The target is large ribosomal subunit protein bL17 from Helicobacter hepaticus.

Target sequence: MRHRHGYRKLGRTSAHRKALLKNLAIALIEYGKIEIGVFKAKELQSYIEKLITAARSGDLNAHRYVFAYLQNKSATKKLITEIAPKYASRNGGYTRIQRTRLRRGDASQMAIIELV

Starting nanobody (VHH), numbered sequentially along the chain: QVQLVESGGGMVQPGGSLRLSCAASGFTFSDYSMSWVRRAPGKGPEWVSTIYTYENEISYADSVKGRFTISRDNAKNTLYLQMNSLKPEDTALYYCARNAKRPRPTGYDHWGQGTQVTVSS

Predicted structure:
């Protein structure tokens, strides 16, 4: 069982990671900025910027693509109709990450990720 | 082949109105979401409004909500922007842009030459 310590139920770990990223993306869409660990912020940045790039067409395919990731009608609509159009004139760079503090319990580097 | 030609720009006083038109040709107009984008002197492009093909959704930049109205006439292959209560800050070159269906460096794959809107006393 020792080798399962870091790899335990990789399918479940992958599903848990996807659910976490989905929920963080929805929060970023709703609030415009959030504070999380810096590594998670970097993962979220890649995740959300891919979605913003796809959302810019605003057609049925964009709606289906974004909804497949977010599984949330309200967040999907907001990303496509309110957020993505603001960035249609640039390729990437839709978010900014700024380091903030160390978390008290474990000294993990925290960061704010925000839509610019 | 794909052509977008804007018209209707001009000079107006603050509080005035203008109606921009964009004549589209060389593609099936009704298949594409369409946008207005503006470029003020010395600034980068700023999105103004989009009219989508999906469920006839419409979006506006916060700076123009309540003052501008986007519309289209698919029978005439024409996109419109009605601009009311114009402010000096609206002074810009206004572009008609076709929203790209595929990923690109920007969200648009074709632009017109633009029509100038100048709002001053």
């Amino acid at each position: 069982m020792r080798h399962r310590h870091g790899y335990r139920k990789l399918g479940r770990t992958s599903a848990h990671r996807k659910a976490l990223l989905k929920n963080l993306a929805i929060a970023l869409i709703e609030y415009g900025k959030i504070e999380i660990g810096v590594f998670k912020a970097k993962e979220l940045q890649s995740y959300i910027e891919k979605l913003i790039t796809a959302a810019r067409s605003g057609d049925l395919n964009a709606h289906r693509y974004v909804f497949a990731y977010l599984q949330n009608k309200s967040a999907t609509k907001k990303l496509i109709t309110e957020i993505a159009p603001k960035y249609a004139s640039r390729n990437g760079g839709y978010t900014r990450i700024q380091r903030t503090r160390l978390r008290r319990g474990d000294a993990s580097q925290m960061a704010i990720i925000e839509l610019v | 082949q794909v052509q977008l030609v804007e018209s209707g720009g001009g000079m107006v006083q603050p509080g005035g109105s203008l109606r921009l038109s964009c004549a589209a040709s060389g593609f099936t107009f009704s298949d594409y979401s369409m946008s207005w984008v503006r470029r003020a002197p010395g600034k980068g492009p700023e999105w103004v409004s989009t009219i989508y093909t999906y469920e006839n959704e419409i979006s506006y930049a916060d700076s123009v909500k309540g003052r501008f109205t986007i519309s289209r006439d698919n029978a005439k292959n024409t996109l419109y922007l009605q601009m009311n209560s114009l402010k000096p800050e609206d002074t810009a070159l206004y572009y008609c842009a076709r929203n790209a269906k595929r990923p690109r460096p920007t969200g648009y794959d074709h632009w017109g030459q633009g029509t100038q809107v100048t709002v001053s006393s």

All structures and binding outcomes here are predictions, scored by a computer model rather than measured.

The first mutant, E57L in the binder's CDR2, is predicted to be harmless, with no real gain. Glu57 rests against target Thr81, whereas leucine only grazes His63, Lys77 and Thr81. The acid appears dispensable, but a hydrophobic replacement finds little to hold. The starting design remains the baseline, the best design so far, on which each new swap is made.

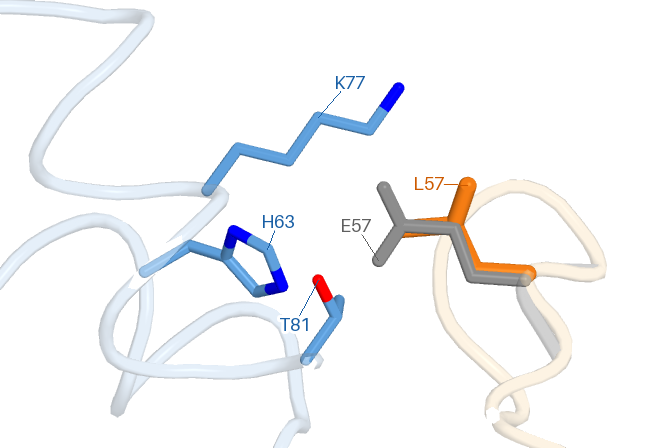
E57L is shown with the old side chain in gray, the new one in orange, and target His63, Lys77 and Thr81 in blue. Here and below, any dashes link polar atoms that lie close in one sampled model; the description keeps to bonds found in a majority of the models.

Y52L, also in CDR2, is computed to be favorable. Tyr52 lies against target Gly58 and Thr81 and hydrogen-bonds to the backbone of Ile80. Leucine gives up that bond but packs against all three residues. Meanwhile, binder Ser33 gains hydrogen bonds to the backbone of target Ser57 and Gly58, and binder Tyr54 pairs with Gly58 main chain to main chain. The smaller side chain probably lets its neighbors settle closer to the target. Leu52 enters the baseline.

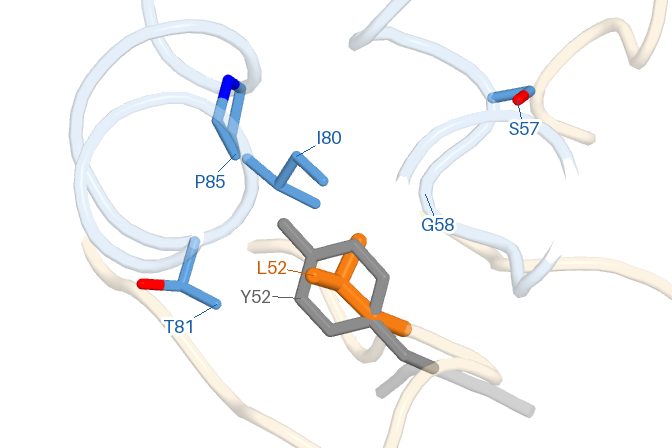
Y52L is shown among target Ser57, Gly58, Ile80, Thr81 and Pro85.

At the next CDR2 position, T53S is neutral by the score. Binder Thr53 hydrogen-bonds to the backbone of target Gly58, while serine merely brushes Gly58 and Asp59. Other contacts lapse too, including that of binder Leu52 with target Ile80, yet these losses are not reflected in the outcome. Threonine stays.

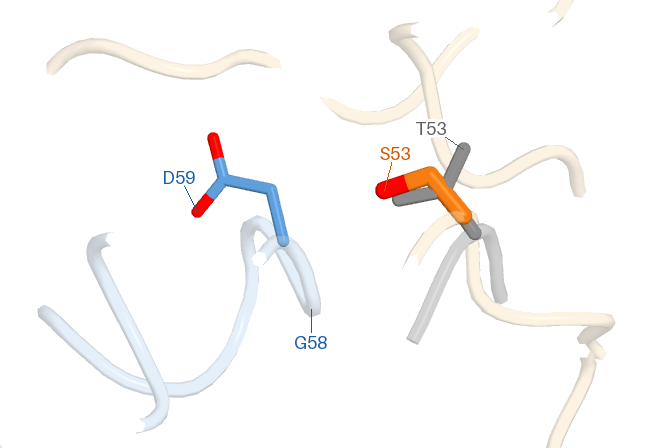
T53S is shown beside target Gly58 and Asp59.

The CDR3 swap Y108Q is predicted to be harmful and is set aside. Tyrosine and glutamine both lean on target Ala88, so the contacts alone do not explain the difference. One possibility is that a polar amide is a poorer partner for the alanine methyl group.

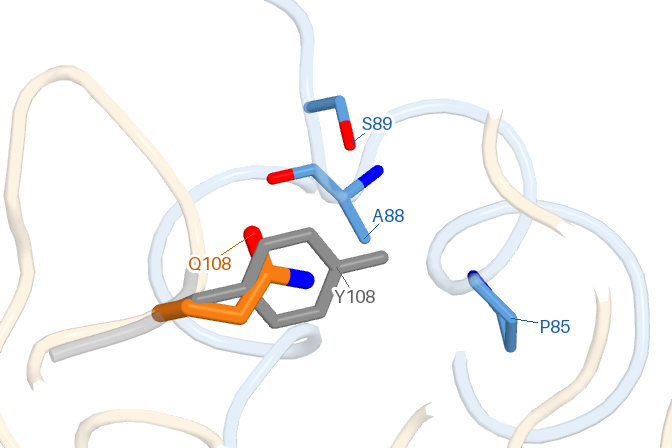
Y108Q appears with target Pro85, Ala88 and Ser89.

N99Q, in CDR3, is far inferior to the baseline by the score. Glutamine keeps the hydrogen bond that Asn99 makes to the backbone of target Arg56. However, binder Thr106 loses its own main-chain bond to Arg56 and takes the place of framework Pro45 against target Ser89. Accommodating an extra methylene may displace the loop even though the amide still finds its partner.

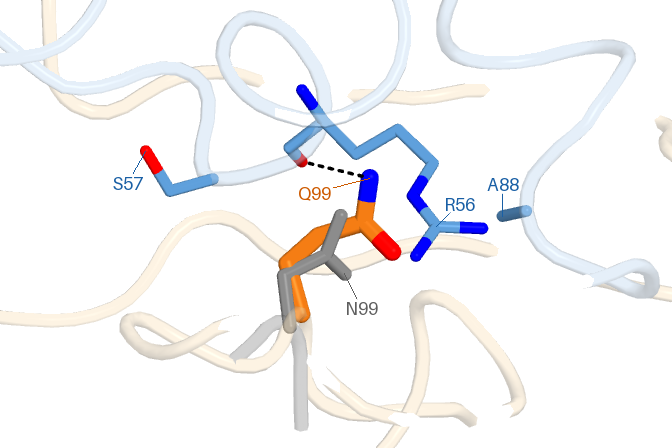
Target Arg56, Ser57 and Ala88 are drawn around N99Q.

The adjacent swap A100L is computed to be strongly unfavorable. Ala100 makes only glancing contact with target Ser57, and with leucine the binder can no longer be placed reliably on the target. A light contact need not mean spare room, and this CDR3 position may have space only for a small side chain.

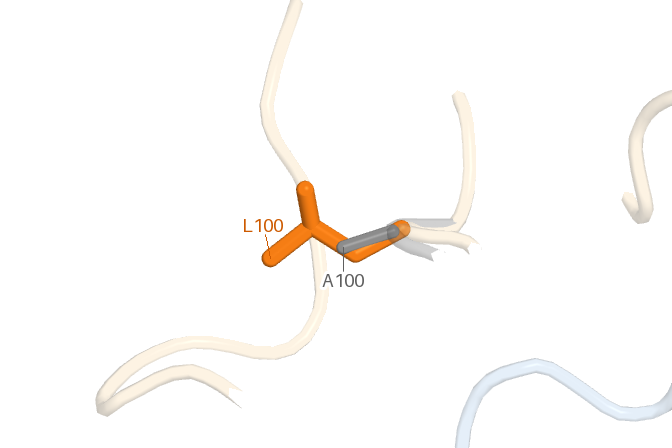
A100L is shown with no target residue near enough to be drawn.

G107E, further along CDR3, is predicted to be very harmful. The main chain of Gly107 hydrogen-bonds to that of target Ala88, whereas the glutamate mutant has no dependable docked arrangement. Backbone pairing requires a close approach, which an added side chain could obstruct, especially a charged one that prefers to stay in water.

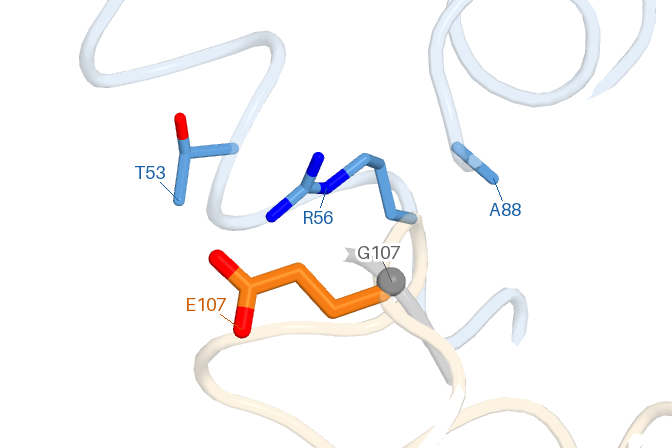
G107E is laid onto the earlier design's pose, with target Thr53, Arg56 and Ala88.

The CDR3 mutant R104F is level with the baseline by the score and is not kept. Arg104 bonds to target Arg56 through its main chain, while phenylalanine instead rests on the target's Thr53. Binder Thr106 loses its bond to Arg56, but binder Pro103 gains one and settles against target Ala54 and Arg56. The loop seems to trade one set of contacts for another of similar worth.

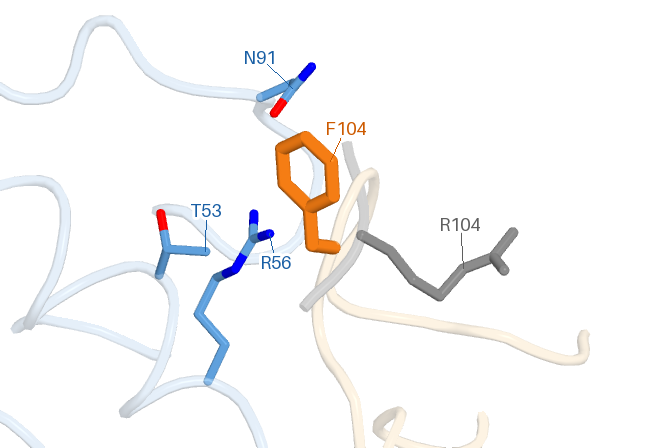
R104F is shown near target Thr53, Arg56 and Asn91.

Back in CDR2, E57R is predicted to be helpful. In the current baseline, Glu57 forms a salt bridge with target Lys77 and touches Thr81. Arginine packs along both, although it brings a positive charge near the lysine, and the bond from binder Thr106 to target Arg56 is lost. Simple charge pairing would suggest the opposite result. Perhaps the long, flexible chain covers this helical surface while leaving its charged tip solvated. Arg57 joins Leu52 in the baseline.

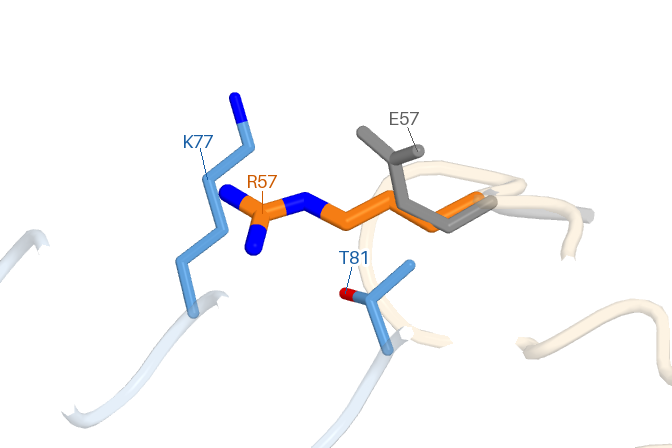
E57R is shown beside target Lys77 and Thr81.

G107D is computed to be highly unfavorable. As with glutamate, no trustworthy complex emerges to replace the one in which Gly107 pairs with target Ala88. Shortening the acid offers no rescue, which suggests that the difficulty at this CDR3 site goes beyond glutamate's length.

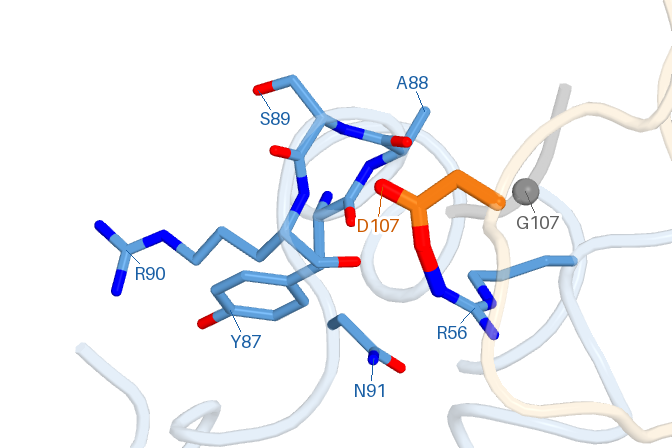
G107D appears with target Arg56 and the stretch from Tyr87 to Asn91.

The reversion L52Y is inferior by the score, so leucine stays. Tyrosine regains its hydrogen bond to the backbone of target Ile80, and binder Thr106 reconnects with target Arg56. In exchange, binder Ser33, Thr53 and Tyr54 all lose their bonds to target Gly58. This supports the inference that the network around Gly58 is worth more than the bond tyrosine supplies.

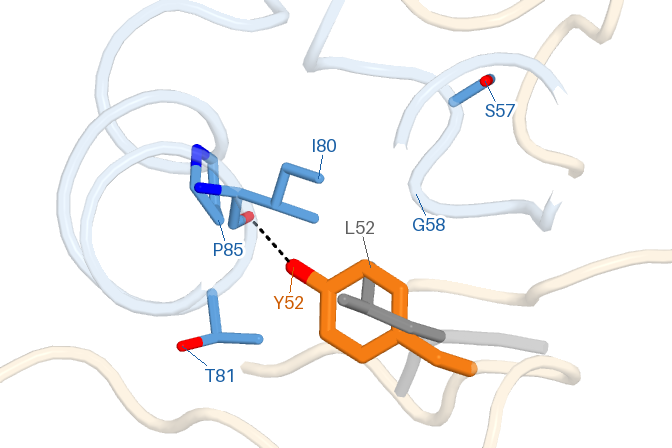
L52Y is shown among target Ser57, Gly58, Ile80, Thr81 and Pro85.

The CDR3 swap N99D is predicted to be severely harmful. Asn99 hydrogen-bonds to the backbone of target Arg56, but the aspartate mutant finds no convincing position on the target. Aspartate is almost the same shape as asparagine, yet it is charged and cannot donate a hydrogen bond to a backbone carbonyl. Taken with the glutamine result, this suggests that the site needs both a neutral amide and a short reach.

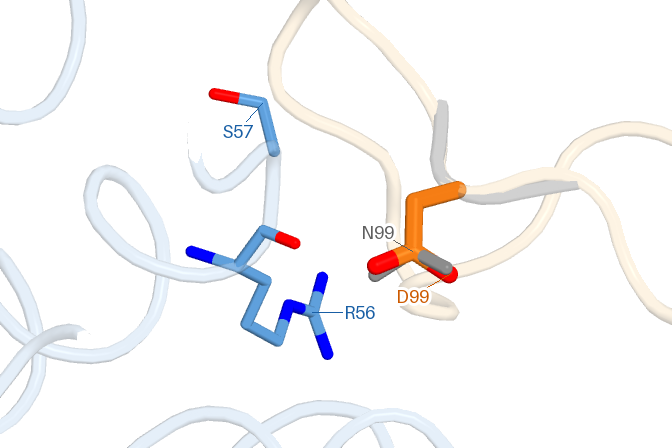
N99D is laid onto the earlier design's pose, beside target Arg56 and Ser57.

In CDR2, R57W is computed to be unfavorable. Tryptophan covers the same target residues as arginine, Lys77 and Thr81, removes the like-charge pairing, and restores the bond between binder Thr106 and target Arg56. These contacts give no clear cause for the decline, though a rigid ring may suit the site less well than a flexible chain with a polar end.

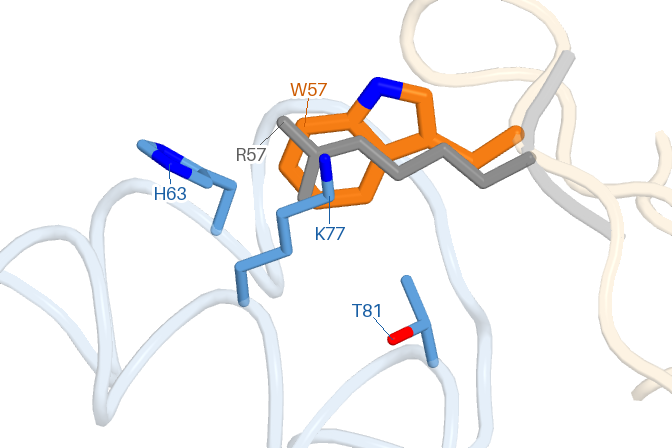
Target His63, Lys77 and Thr81 are drawn next to R57W.

In CDR3, G107W is predicted to be harmful. Tryptophan spreads over target Arg56, Ala84, Tyr87 and Ala88 and hydrogen-bonds to Tyr94 and the backbone of Arg90, while framework Trp47 gains contacts with target Ala88 and Ser89. Yet glycine's main-chain bond to Ala88 disappears, as does the bond from binder Ser59 to target Thr81. The new packing may explain why tryptophan costs less than the acids, but it apparently cannot replace the close fit of glycine.

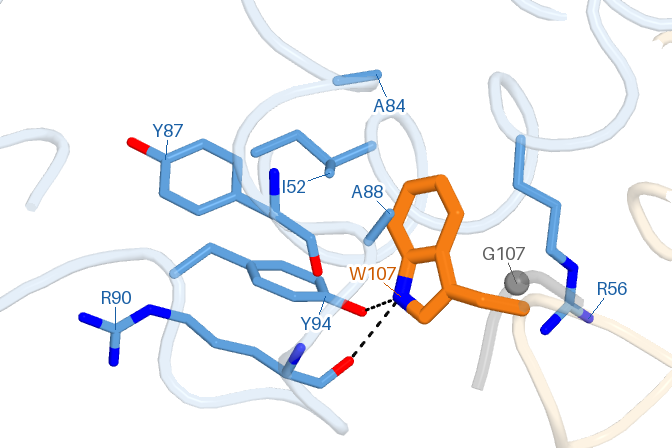
G107W is shown among target Ile52, Arg56, Ala84, Tyr87, Ala88, Arg90 and Tyr94.

By the score, the CDR2 mutant L52W is greatly inferior to the baseline. Leu52 sits against target Gly58 and Ile80, whereas tryptophan keeps Gly58 but exchanges Ile80 for Pro85. Binder Ser33 loses both its bonds to the target backbone, and binder Thr53 lets go of Gly58. A new bond from binder Pro105 to target Arg56 does not appear to compensate. Both aromatic residues tried here disrupt the same network, probably by holding the neighboring binder residues away from the target.

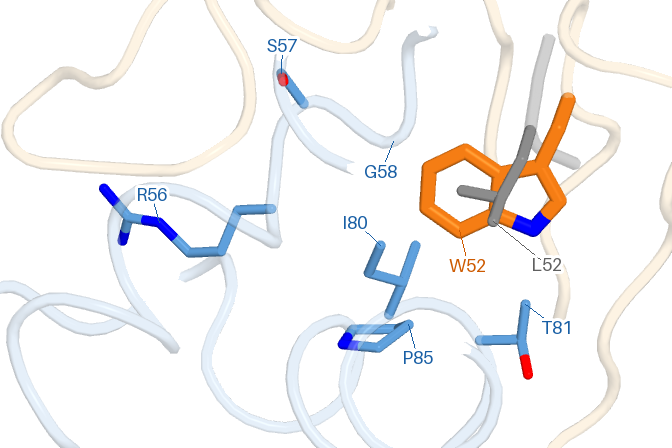
L52W appears with target Arg56, Ser57, Gly58, Ile80, Thr81 and Pro85.

S33L, in CDR1, is computed to be very unfavorable. Ser33 hydrogen-bonds to the backbone of target Ser57 and Gly58, and with leucine in its place no reliable complex is obtained. Leucine both removes the hydroxyl and adds bulk where the two proteins come close. Either change could be responsible, and this swap does not separate them.

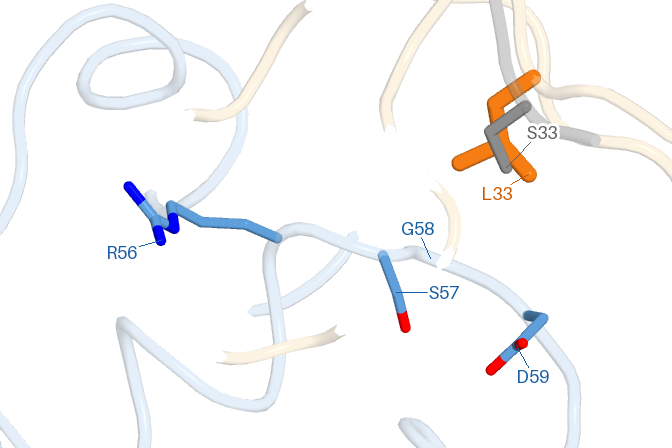
S33L is shown beside target Arg56, Ser57, Gly58 and Asp59.

The CDR2 swap Y54D is predicted to be highly harmful. Tyr54 lies across target Asp59, Leu60 and His63, hydrogen-bonds to His63, and pairs its main chain with that of Gly58. Aspartate keeps no lasting hold on the target. The losses spread along the loop, as binder Leu52, Thr53 and Arg57 part from target Ile80, Gly58 and Lys77, respectively. A short acid cannot cover the surface that the ring does and may be repelled by target Asp59, so the tyrosine probably serves as an anchor for much of CDR2.

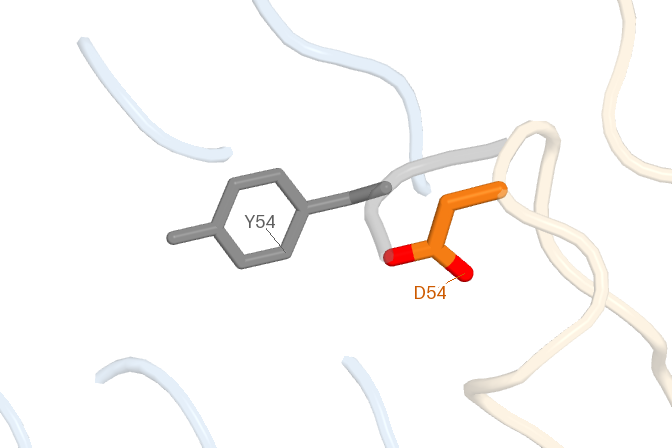
Y54D is shown with the old binder laid onto the new pose and no target residue close enough to be drawn.

Y108V, in CDR3, is predicted to be harmless but brings no clear gain, and tyrosine is retained. Valine still rests on target Ala88 and adds a main-chain hydrogen bond to it. Binder Trp47 and Thr53 gain bonds to the backbone of target Pro85 and Gly58, respectively, and binder Thr106 meets target Asn91. Since valine is tolerated where glutamine is not, the position seems to depend more on hydrophobic character than on an aromatic ring.

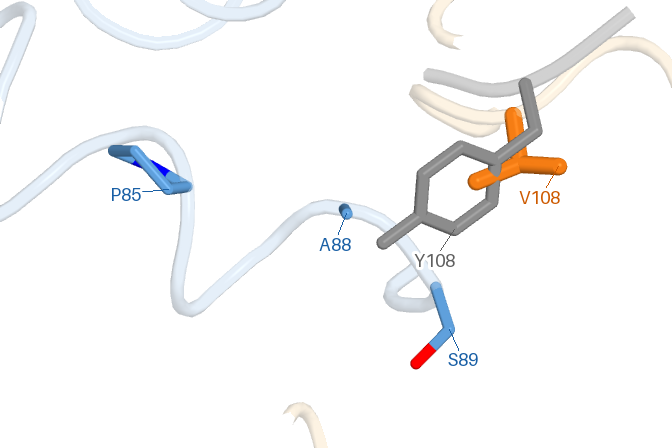
Target Pro85, Ala88 and Ser89 are drawn around Y108V.

S59V, in CDR2, is computed to be neither favorable nor unfavorable, so serine remains. Ser59 hydrogen-bonds to the backbone of target Thr81, while valine leans on Pro85 instead. Binder Tyr54 picks up target Ile80 and Thr81, and binder Glu55 forms a salt bridge with target Lys77, as binder Leu52 and Arg57 release Ile80 and Lys77. The new contacts seem roughly to balance those given up.

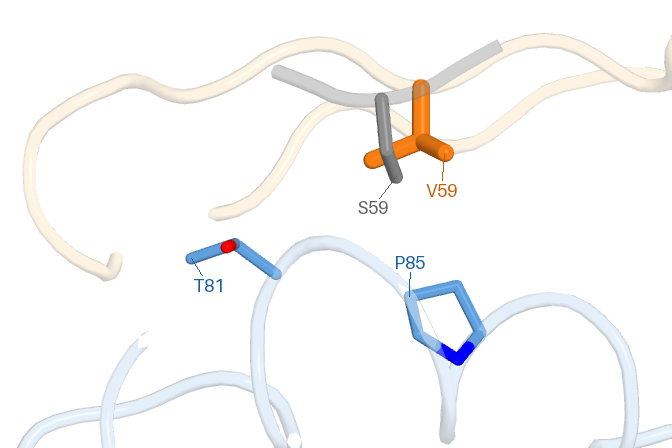
S59V is shown beside target Thr81 and Pro85.

The best design overall is Y52L+E57R. It is far superior to the starting nanobody by the score, although its interface is predicted with only moderate confidence.

Final sequence: QVQLVESGGGMVQPGGSLRLSCAASGFTFSDYSMSWVRRAPGKGPEWVSTILTYENRISYADSVKGRFTISRDNAKNTLYLQMNSLKPEDTALYYCARNAKRPRPTGYDHWGQGTQVTVSS

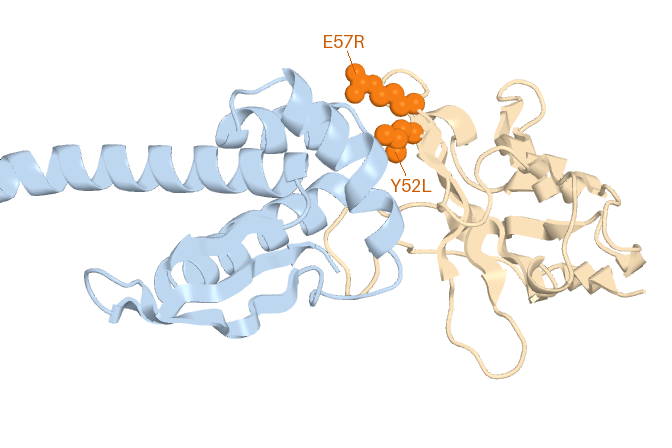
The whole final complex is shown with the target in pale blue, the binder in pale orange, and the side chains of Y52L+E57R as orange spheres.

Against this target, the predictions favor a binder that comes close enough to hydrogen-bond to exposed backbone, especially from target Arg56 to Gly58 and at target Ala88. Compact binder residues do much of this work: the hydroxyl of Ser33, the short neutral amide of Asn99 with a small Ala100 beside it, and the bare main chain of Gly107. Around them, the preferred side chains are a medium-sized aliphatic leucine at position 52, a tyrosine at 54 to cover target Asp59, Leu60 and His63, and an arginine at 57 along target Lys77 and Thr81, despite the nearby positive charge. Binder position 108 appears to need a hydrophobic surface, which either tyrosine or valine can supply.

There is some latitude at binder positions 53, 59 and 104, where serine, valine and phenylalanine, respectively, are predicted to be harmless. The predictions argue against large rings at 52, tryptophan at 57 or 107, leucine at 33 or 100, glutamine at 99 or 108, and acids at 54, 99 or 107. Above all, they disfavor added bulk that comes at the expense of the close, hydrogen-bonded fit to the target's backbone.